# Mutational analysis of a minibinder against a putative pre-16S rRNA nuclease

A surface that mixes acidic and basic side chains with exposed backbone and small nonpolar patches poses a chemical problem: a binder must displace water from it while satisfying the polar groups it covers. The target here, a putative pre-16S rRNA nuclease from Planctomycetota, presented such a site to a 71-residue minibinder. All structures and binding outcomes below were predicted computationally, and none was measured in an assay.

Target sequence: MRYLAIDLGGKRTGLAVGDDESGIVSPLTVVEAKRDALRIEAIVKQIAREGAEALVVGWPVNMDGRAGPAAKAAEAFADQLGRATNLPVHLHDERQSSAEADQQMAQSGLTHGQKKARRDALAAATILRGFFESRAAGDGK

Starting binder sequence: SYFYYRHYIMSAAEVQAMIDDFRAQGLDEFADIVQEDYDEYADDNGNIMVGEILDGDPAMEDAVIAWIESQ

In the starting model, the binder's first helix placed F3 against target E94, S97, A123, T126 and I127. Its third helix and the following loops met target G9 to R12, H112, K115 and K116. Each step mutated the parent, meaning the best design up to that point. Mutated positions always belong to the binder.

## 1. P to S at position 58

P to S at position 58 was assessed, and the binder was predicted to perform like the parent. In the fourth helix, proline had rested against target Q104, whereas serine only grazed Q107. The proline contact therefore seemed to contribute little, and the parent was kept.

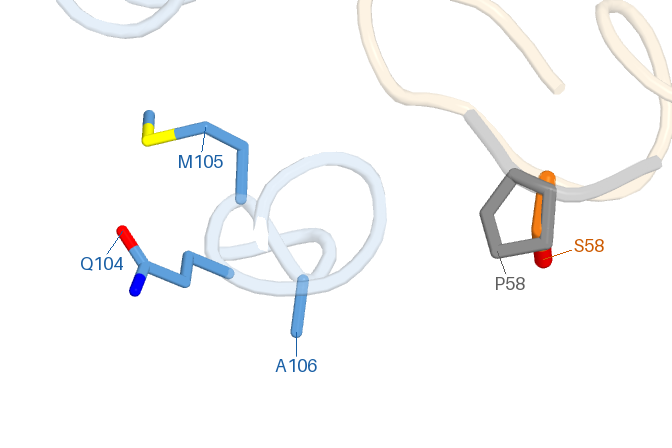
P to S at position 58, with the old side chain in gray, the new one in orange and target Q104, M105 and A106 in blue. Dashes in these pictures mark polar contacts in a single prediction; the text goes by what most predictions agree on, which may be fewer bonds.

## 2. H to N at position 7

When H to N at position 7 was introduced, predicted binding held steady, and the parent stayed. This loop histidine had hydrogen-bonded to the target's L8 backbone and packed against P60 and A70; asparagine merely brushed P60, A70 and E94. Binder M49 left target G9, but binder D57 gained a salt bridge to target K115, possibly offsetting the losses.

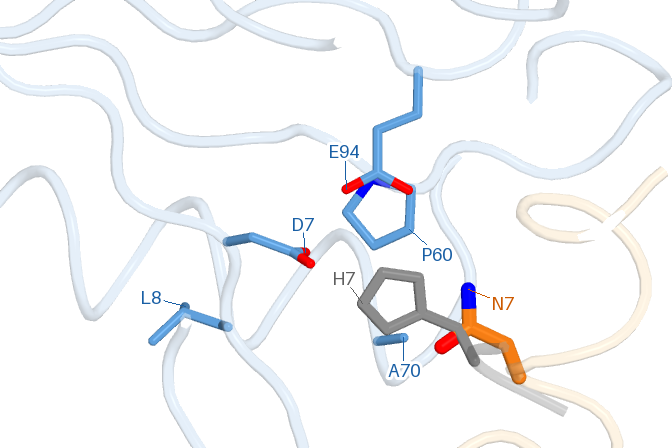
H to N at position 7, with target D7, L8, P60, A70 and E94.

## 3. I to F at position 33

Against the target, the form with I to F at position 33 was predicted to perform better than the parent. Both side chains reached from the third helix to target H112, but an aromatic ring plausibly covered the flat imidazole better than a branched chain. Binder Y2 and D37 also gained packing against target A123 and K116, respectively, and binder Y41 formed a hydrogen bond to target E32. The mutation was carried forward.

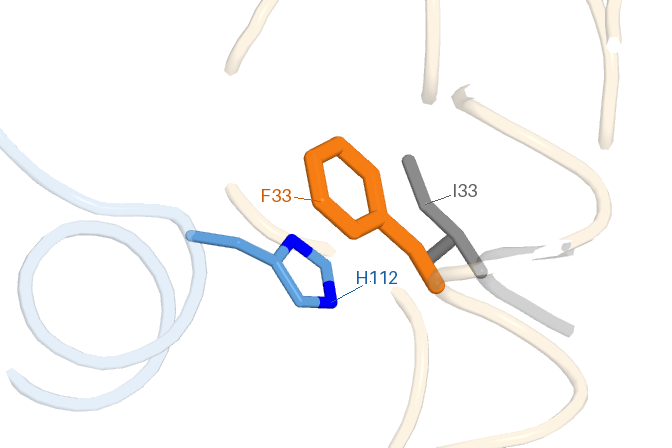
I to F at position 33, with target H112.

## 4. Y to F at position 2

The variant with Y to F at position 2 was about equal to the parent in predicted binding and was not adopted. In the first helix, tyrosine had lain against target R119 and A123; phenylalanine kept only R119. Neither the hydroxyl nor the A123 contact appeared essential.

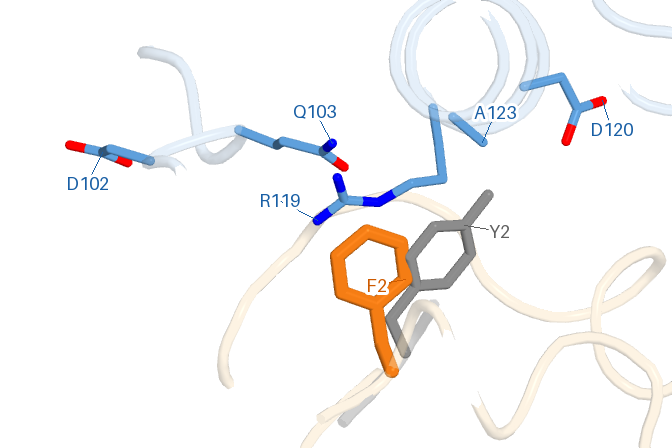
Y to F at position 2, with target D102, R119, D120 and A123.

## 5. S to P at position 1 and Y to F at position 2

The predicted affinity conferred by S to P at position 1 with Y to F at position 2 roughly equaled that of the parent, which was kept. The terminal residue exchanged glancing contacts with target E100 and D102 for one with A99. Binder F2 lost target A123 and only skimmed R119, suggesting that this end tolerated looser packing.

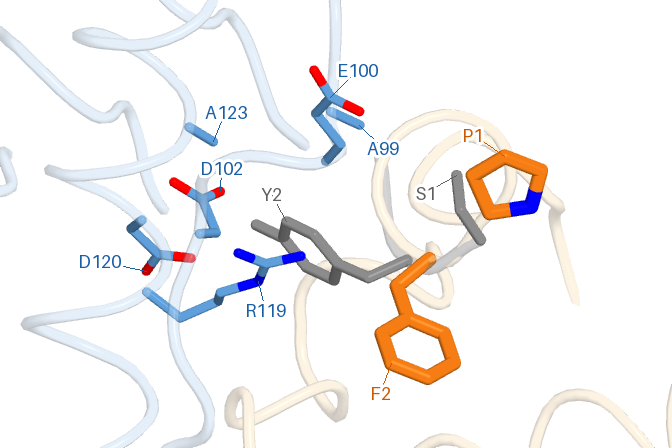
S to P at position 1 and Y to F at position 2, with target A99, E100, D102, R119 and A123.

## 6. S to Y at position 1 and H to I at position 7

S to Y at position 1 was assessed with H to I at position 7; the binder was predicted to underperform the parent. Binder Y1 made a backbone hydrogen bond to target D102, which serine had scarcely reached, and I7 preserved histidine's packing against target P60 and A70. Binder Y2 gained hydrogen bonds to target D7 and D120, and binder Y4 met target M63, while binder M49 lost target G9. These mostly added contacts did not explain the decline, and the pair was dropped.

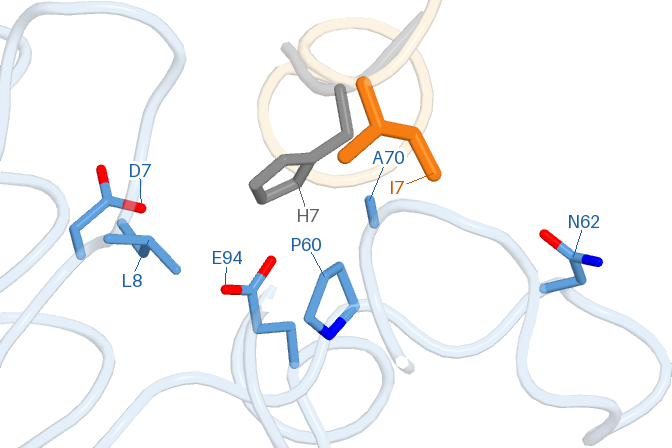
H to I at position 7, with target L8, P60, N62 and A70.

## 7. Y to F at position 2 and E to D at position 52

When Y to F at position 2 and E to D at position 52 were introduced, predicted binding declined, and neither was kept. Binder E52, in a loop, had hydrogen-bonded to the target backbone at G10, K11 and R12 and formed a salt bridge with R12. Aspartate retained only a backbone hydrogen bond to target K116. Binder F2 again lost target A123, but that mutation alone had been neutral in step 4. The likely cause was thus the shorter acid, whose carboxylate apparently could not reach the target loop.

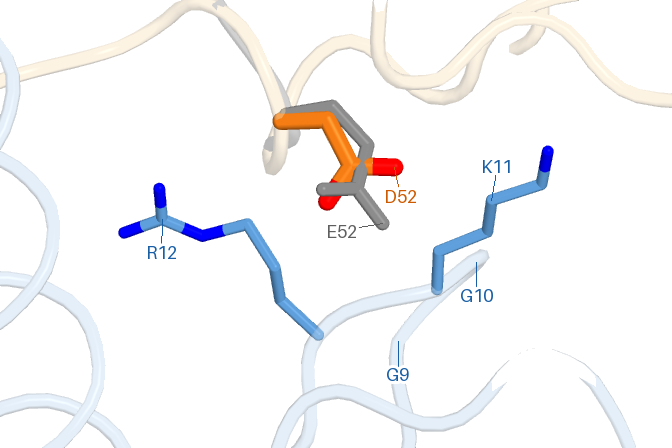
E to D at position 52, with target G9, G10, K11 and R12.

## 8. F to W at position 3 and Y to R at position 4

The form with F to W at position 3 and Y to R at position 4 was predicted to perform better against the target than the parent. Tryptophan kept phenylalanine's packing against target E94, S97, T126 and I127 and extended it to A101 and A123. It also hydrogen-bonded to target S97, to the E94 backbone and, through its own backbone, to D102. The larger indole, with its polar NH, plausibly suited this partly polar patch. Binder Y4 had only grazed target E94 and S97, and R4 made no lasting contact, although a contribution from it could not be excluded. Both mutations were carried forward.

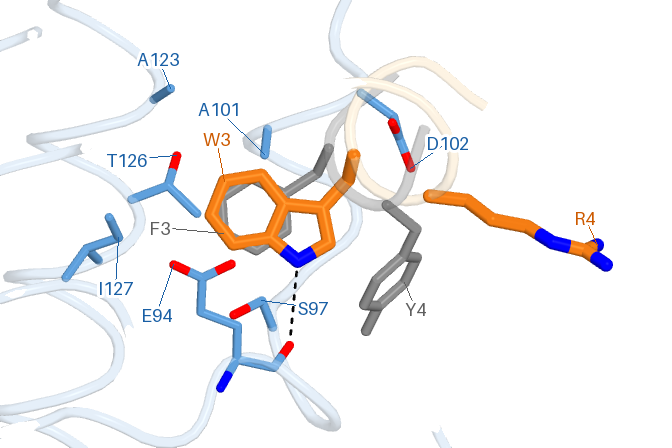
F to W at position 3 and Y to R at position 4, with target E94, S97, A101, A123, T126 and I127.

## 9. P to S at position 58 and M to F at position 60

The variant with P to S at position 58 and M to F at position 60 was a stronger predicted binder than the parent and replaced it. In the fourth helix, phenylalanine settled against target H112, which methionine had hardly reached, while serine gave up proline's packing against Q104 and A106. Binder W3 gained target S98, and binder S1 and Y2 lost their bonds to target D102. The serine mutation had been neutral in step 1, pointing to the new ring as the cause, although that comparison used an earlier parent.

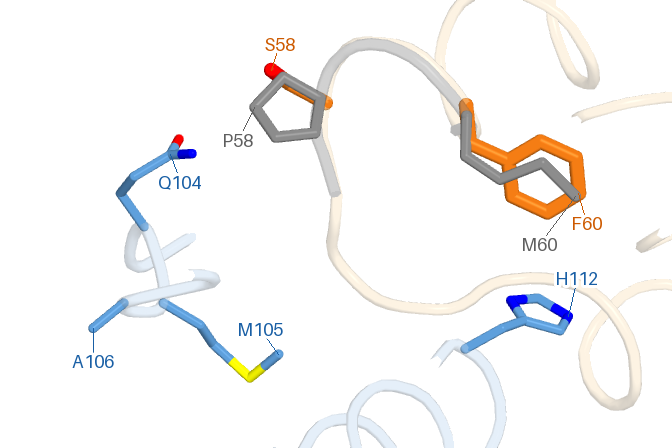
P to S at position 58 and M to F at position 60, with target Q104, A106 and H112.

## 10. H to S at position 7 and I to Q at position 53

The predicted affinity conferred by H to S at position 7 with I to Q at position 53 trailed far behind that of the parent. Binder H7 had rested on target P60 and A70, and the loop residue I53 had lightly touched target H112 and K116. The variant could not be placed reliably on the target, so contacts could not explain the loss or assign it to either mutation. Both were discarded.

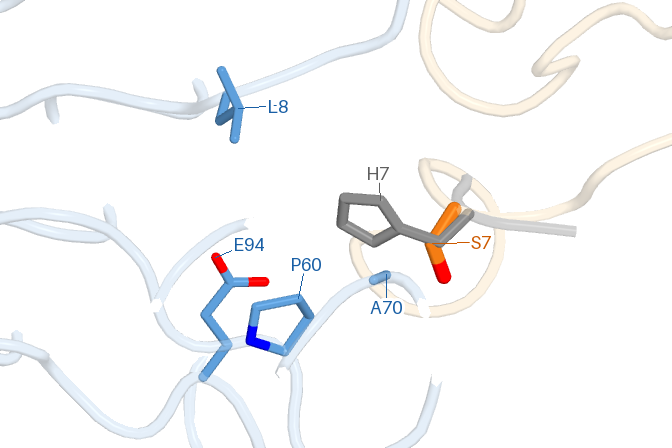
H to S at position 7, with the variant laid onto the parent's pose beside target L8, P60, A70 and E94.

## 11. Y to L at position 2 and W to F at position 3

Y to L at position 2 was assessed with W to F at position 3; the binder was predicted to underperform the parent by a wide margin. Leucine traded packing against target R119 and A123 for faint contacts with E100 and R119, and phenylalanine lost target S97 and S98. Binder M49 left target G10, although binder E52 regained bonds to target R12. Shrinking adjacent aromatic residues probably loosened the first helix's fit, and the parent stayed.

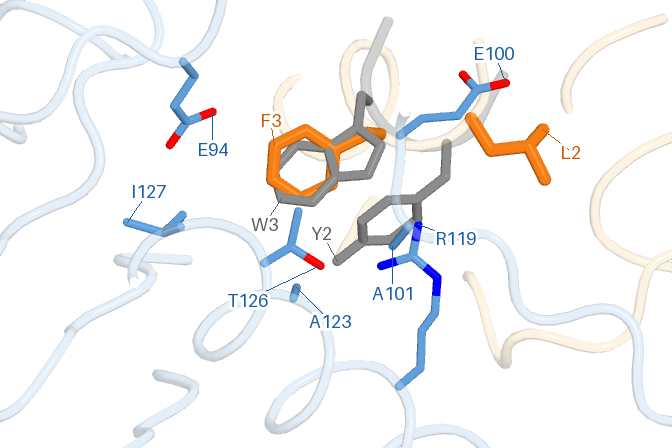
Y to L at position 2 and W to F at position 3, with target E94, E100, R119, A123, T126 and I127.

## 12. F to I at position 33

When F to I at position 33 was introduced, predicted binding declined, so phenylalanine was retained. Isoleucine still touched target H112, while binder M49 lost target G10. This reversal of step 3 supported an aromatic preference at position 33, even with binder F60 now sharing the same histidine.

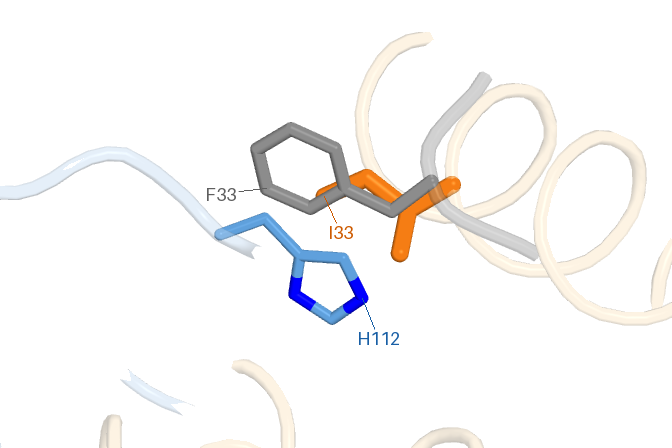
F to I at position 33, with target H112.

## 13. W to V at position 3 and M to T at position 49

Against the target, the form with W to V at position 3 and M to T at position 49 was predicted to perform far worse than the parent. Valine reached only target A101, abandoning tryptophan's broad patch. In the binder's strand, threonine lost methionine's hold on target G9 and G10. Binder Y41 and E52 also lost packing, though binder Y2 gained a hydrogen bond to target D120. Both short, branched residues probably left gaps, and neither was kept.

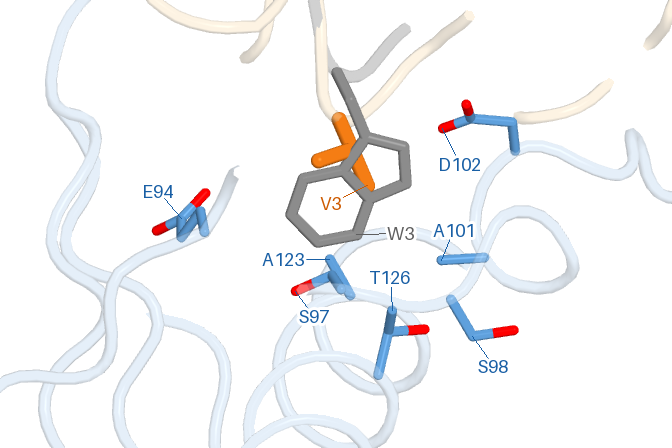
W to V at position 3, with target E94, S97, S98, A101, A123 and T126.

## 14. Y to H at position 41 and S to T at position 58

The variant with Y to H at position 41 and S to T at position 58 was a weaker predicted binder than the parent and was set aside. In the third helix, tyrosine had lain across target K11, R12 and E32 and hydrogen-bonded to E32; histidine packed against and bonded to R12 alone. Threonine lost only a marginal contact with target Q104, making histidine's shorter reach the likelier, though unproven, cause.

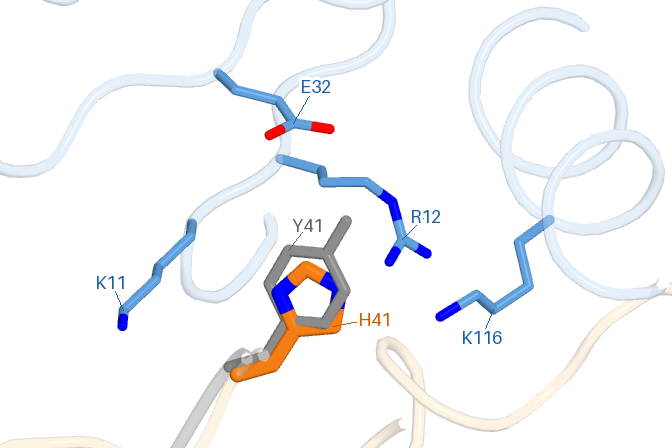
Y to H at position 41, with target K11, R12, E32 and K116.

## 15. W to F at position 3 and F to I at position 33

The predicted affinity conferred by W to F at position 3 with F to I at position 33 fell far below that of the parent, which was kept. Binder F3 lost target S98 but gained A101 and a backbone bond to D102, and binder I33 remained on target H112. Binder D37, Y41 and M49 lost packing, while Y2 and E40 gained contacts. The drop exceeded that of step 12, suggesting that tryptophan's larger surface mattered even where phenylalanine reached similar partners.

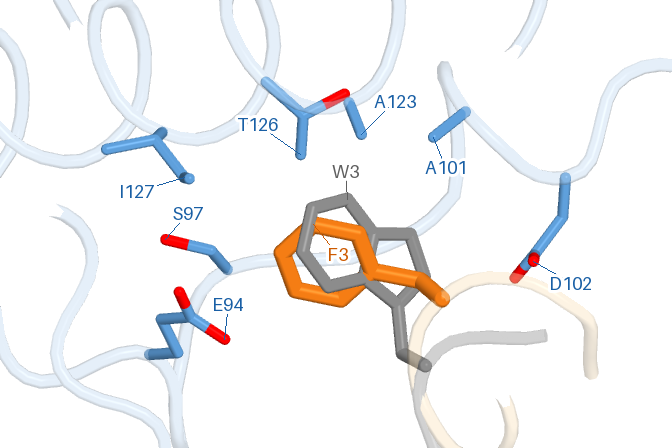
W to F at position 3, with target E94, S97, A101, D102, A123, T126 and I127.

## 16. W to F at position 3 and M to T at position 49

W to F at position 3 was assessed with M to T at position 49; the binder was predicted to underperform the parent greatly. Phenylalanine again lost target S98, and threonine lost G9 and G10. Because glycine leaves backbone exposed, a long, flexible methionine may have suited that loop, but its role was not isolated. New contacts from binder Y2, R6 and E40 apparently did not compensate, and the pair was dropped.

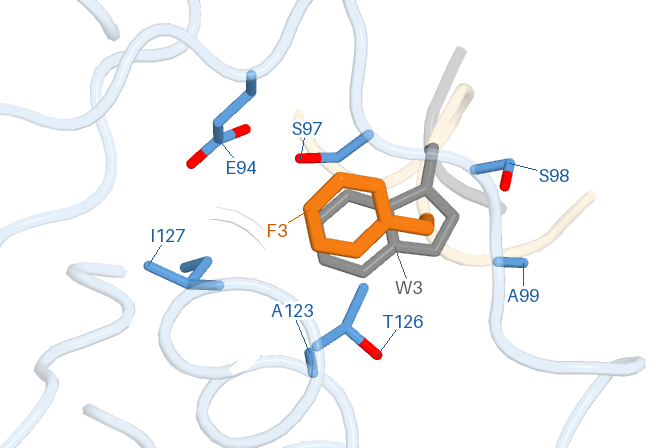
W to F at position 3, with target E94, S97, S98, A123, T126 and I127.

## 17. F to R at position 60

When F to R at position 60 was introduced, predicted binding declined sharply, and the parent stayed. Ring packing against target H112 gave way to a positive charge near target K115, so lost contact and repulsion probably acted together. Binder S1 and Y2 recovered bonds to target D102, but binder W3 lost target S98 and binder E52 lost its bond to the target G10 backbone.

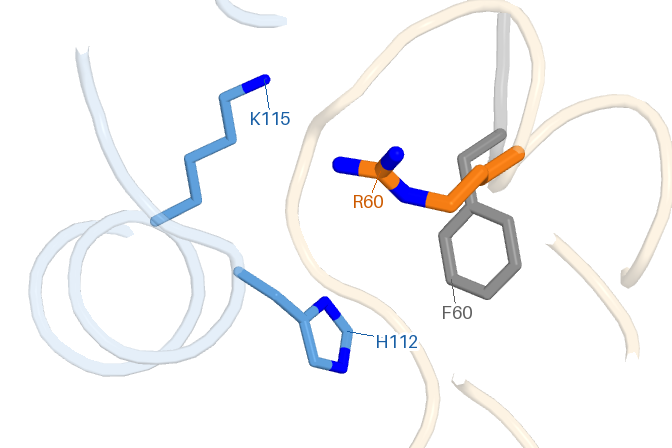
F to R at position 60, with target H112 and K115.

## The final design and what the predictions favored

The best design arose in step 9 and carried the new residues W3, R4, F33, S58 and F60. It was predicted to bind far better than the starting design, with a confidently modelled interface.

Final binder sequence: SYWRYRHYIMSAAEVQAMIDDFRAQGLDEFADFVQEDYDEYADDNGNIMVGEILDGDSAFEDAVIAWIESQ

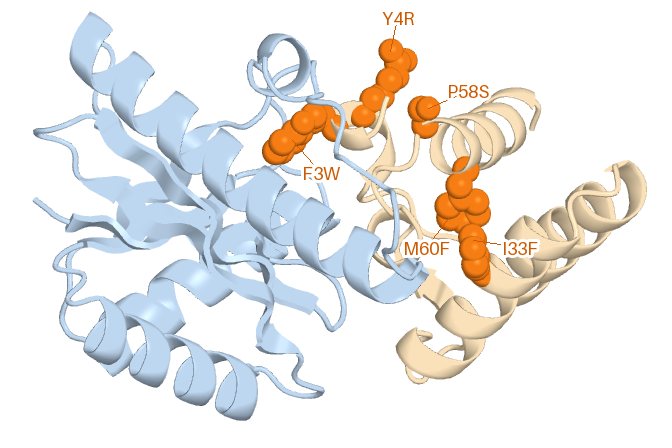
The final complex, with the target in pale blue, the binder in pale orange and side chains that differ from the start as orange spheres.

The predictions favored large aromatic side chains: tryptophan at binder position 3 against target E94, S97, S98, A123, T126 and I127, and phenylalanines at positions 33 and 60 against target H112. Along target G9 to R12, they appeared to favor reach, supplied by binder Y41, M49 and E52, although that evidence came from paired mutations. Complementary charges, never themselves mutated, completed the interface: binder R6 paired with target D7 and E94, and binder D37, D57 and E61 with target K116, K115 and R119, respectively.

Binder positions 1, 2, 7 and 58 tolerated some substitutions, though other changes there appeared in weaker predicted pairs. The predictions argued against smaller residues at positions 3, 41, 49 and 52, isoleucine in place of the ring at position 33, and a positive charge at position 60 beside target K115.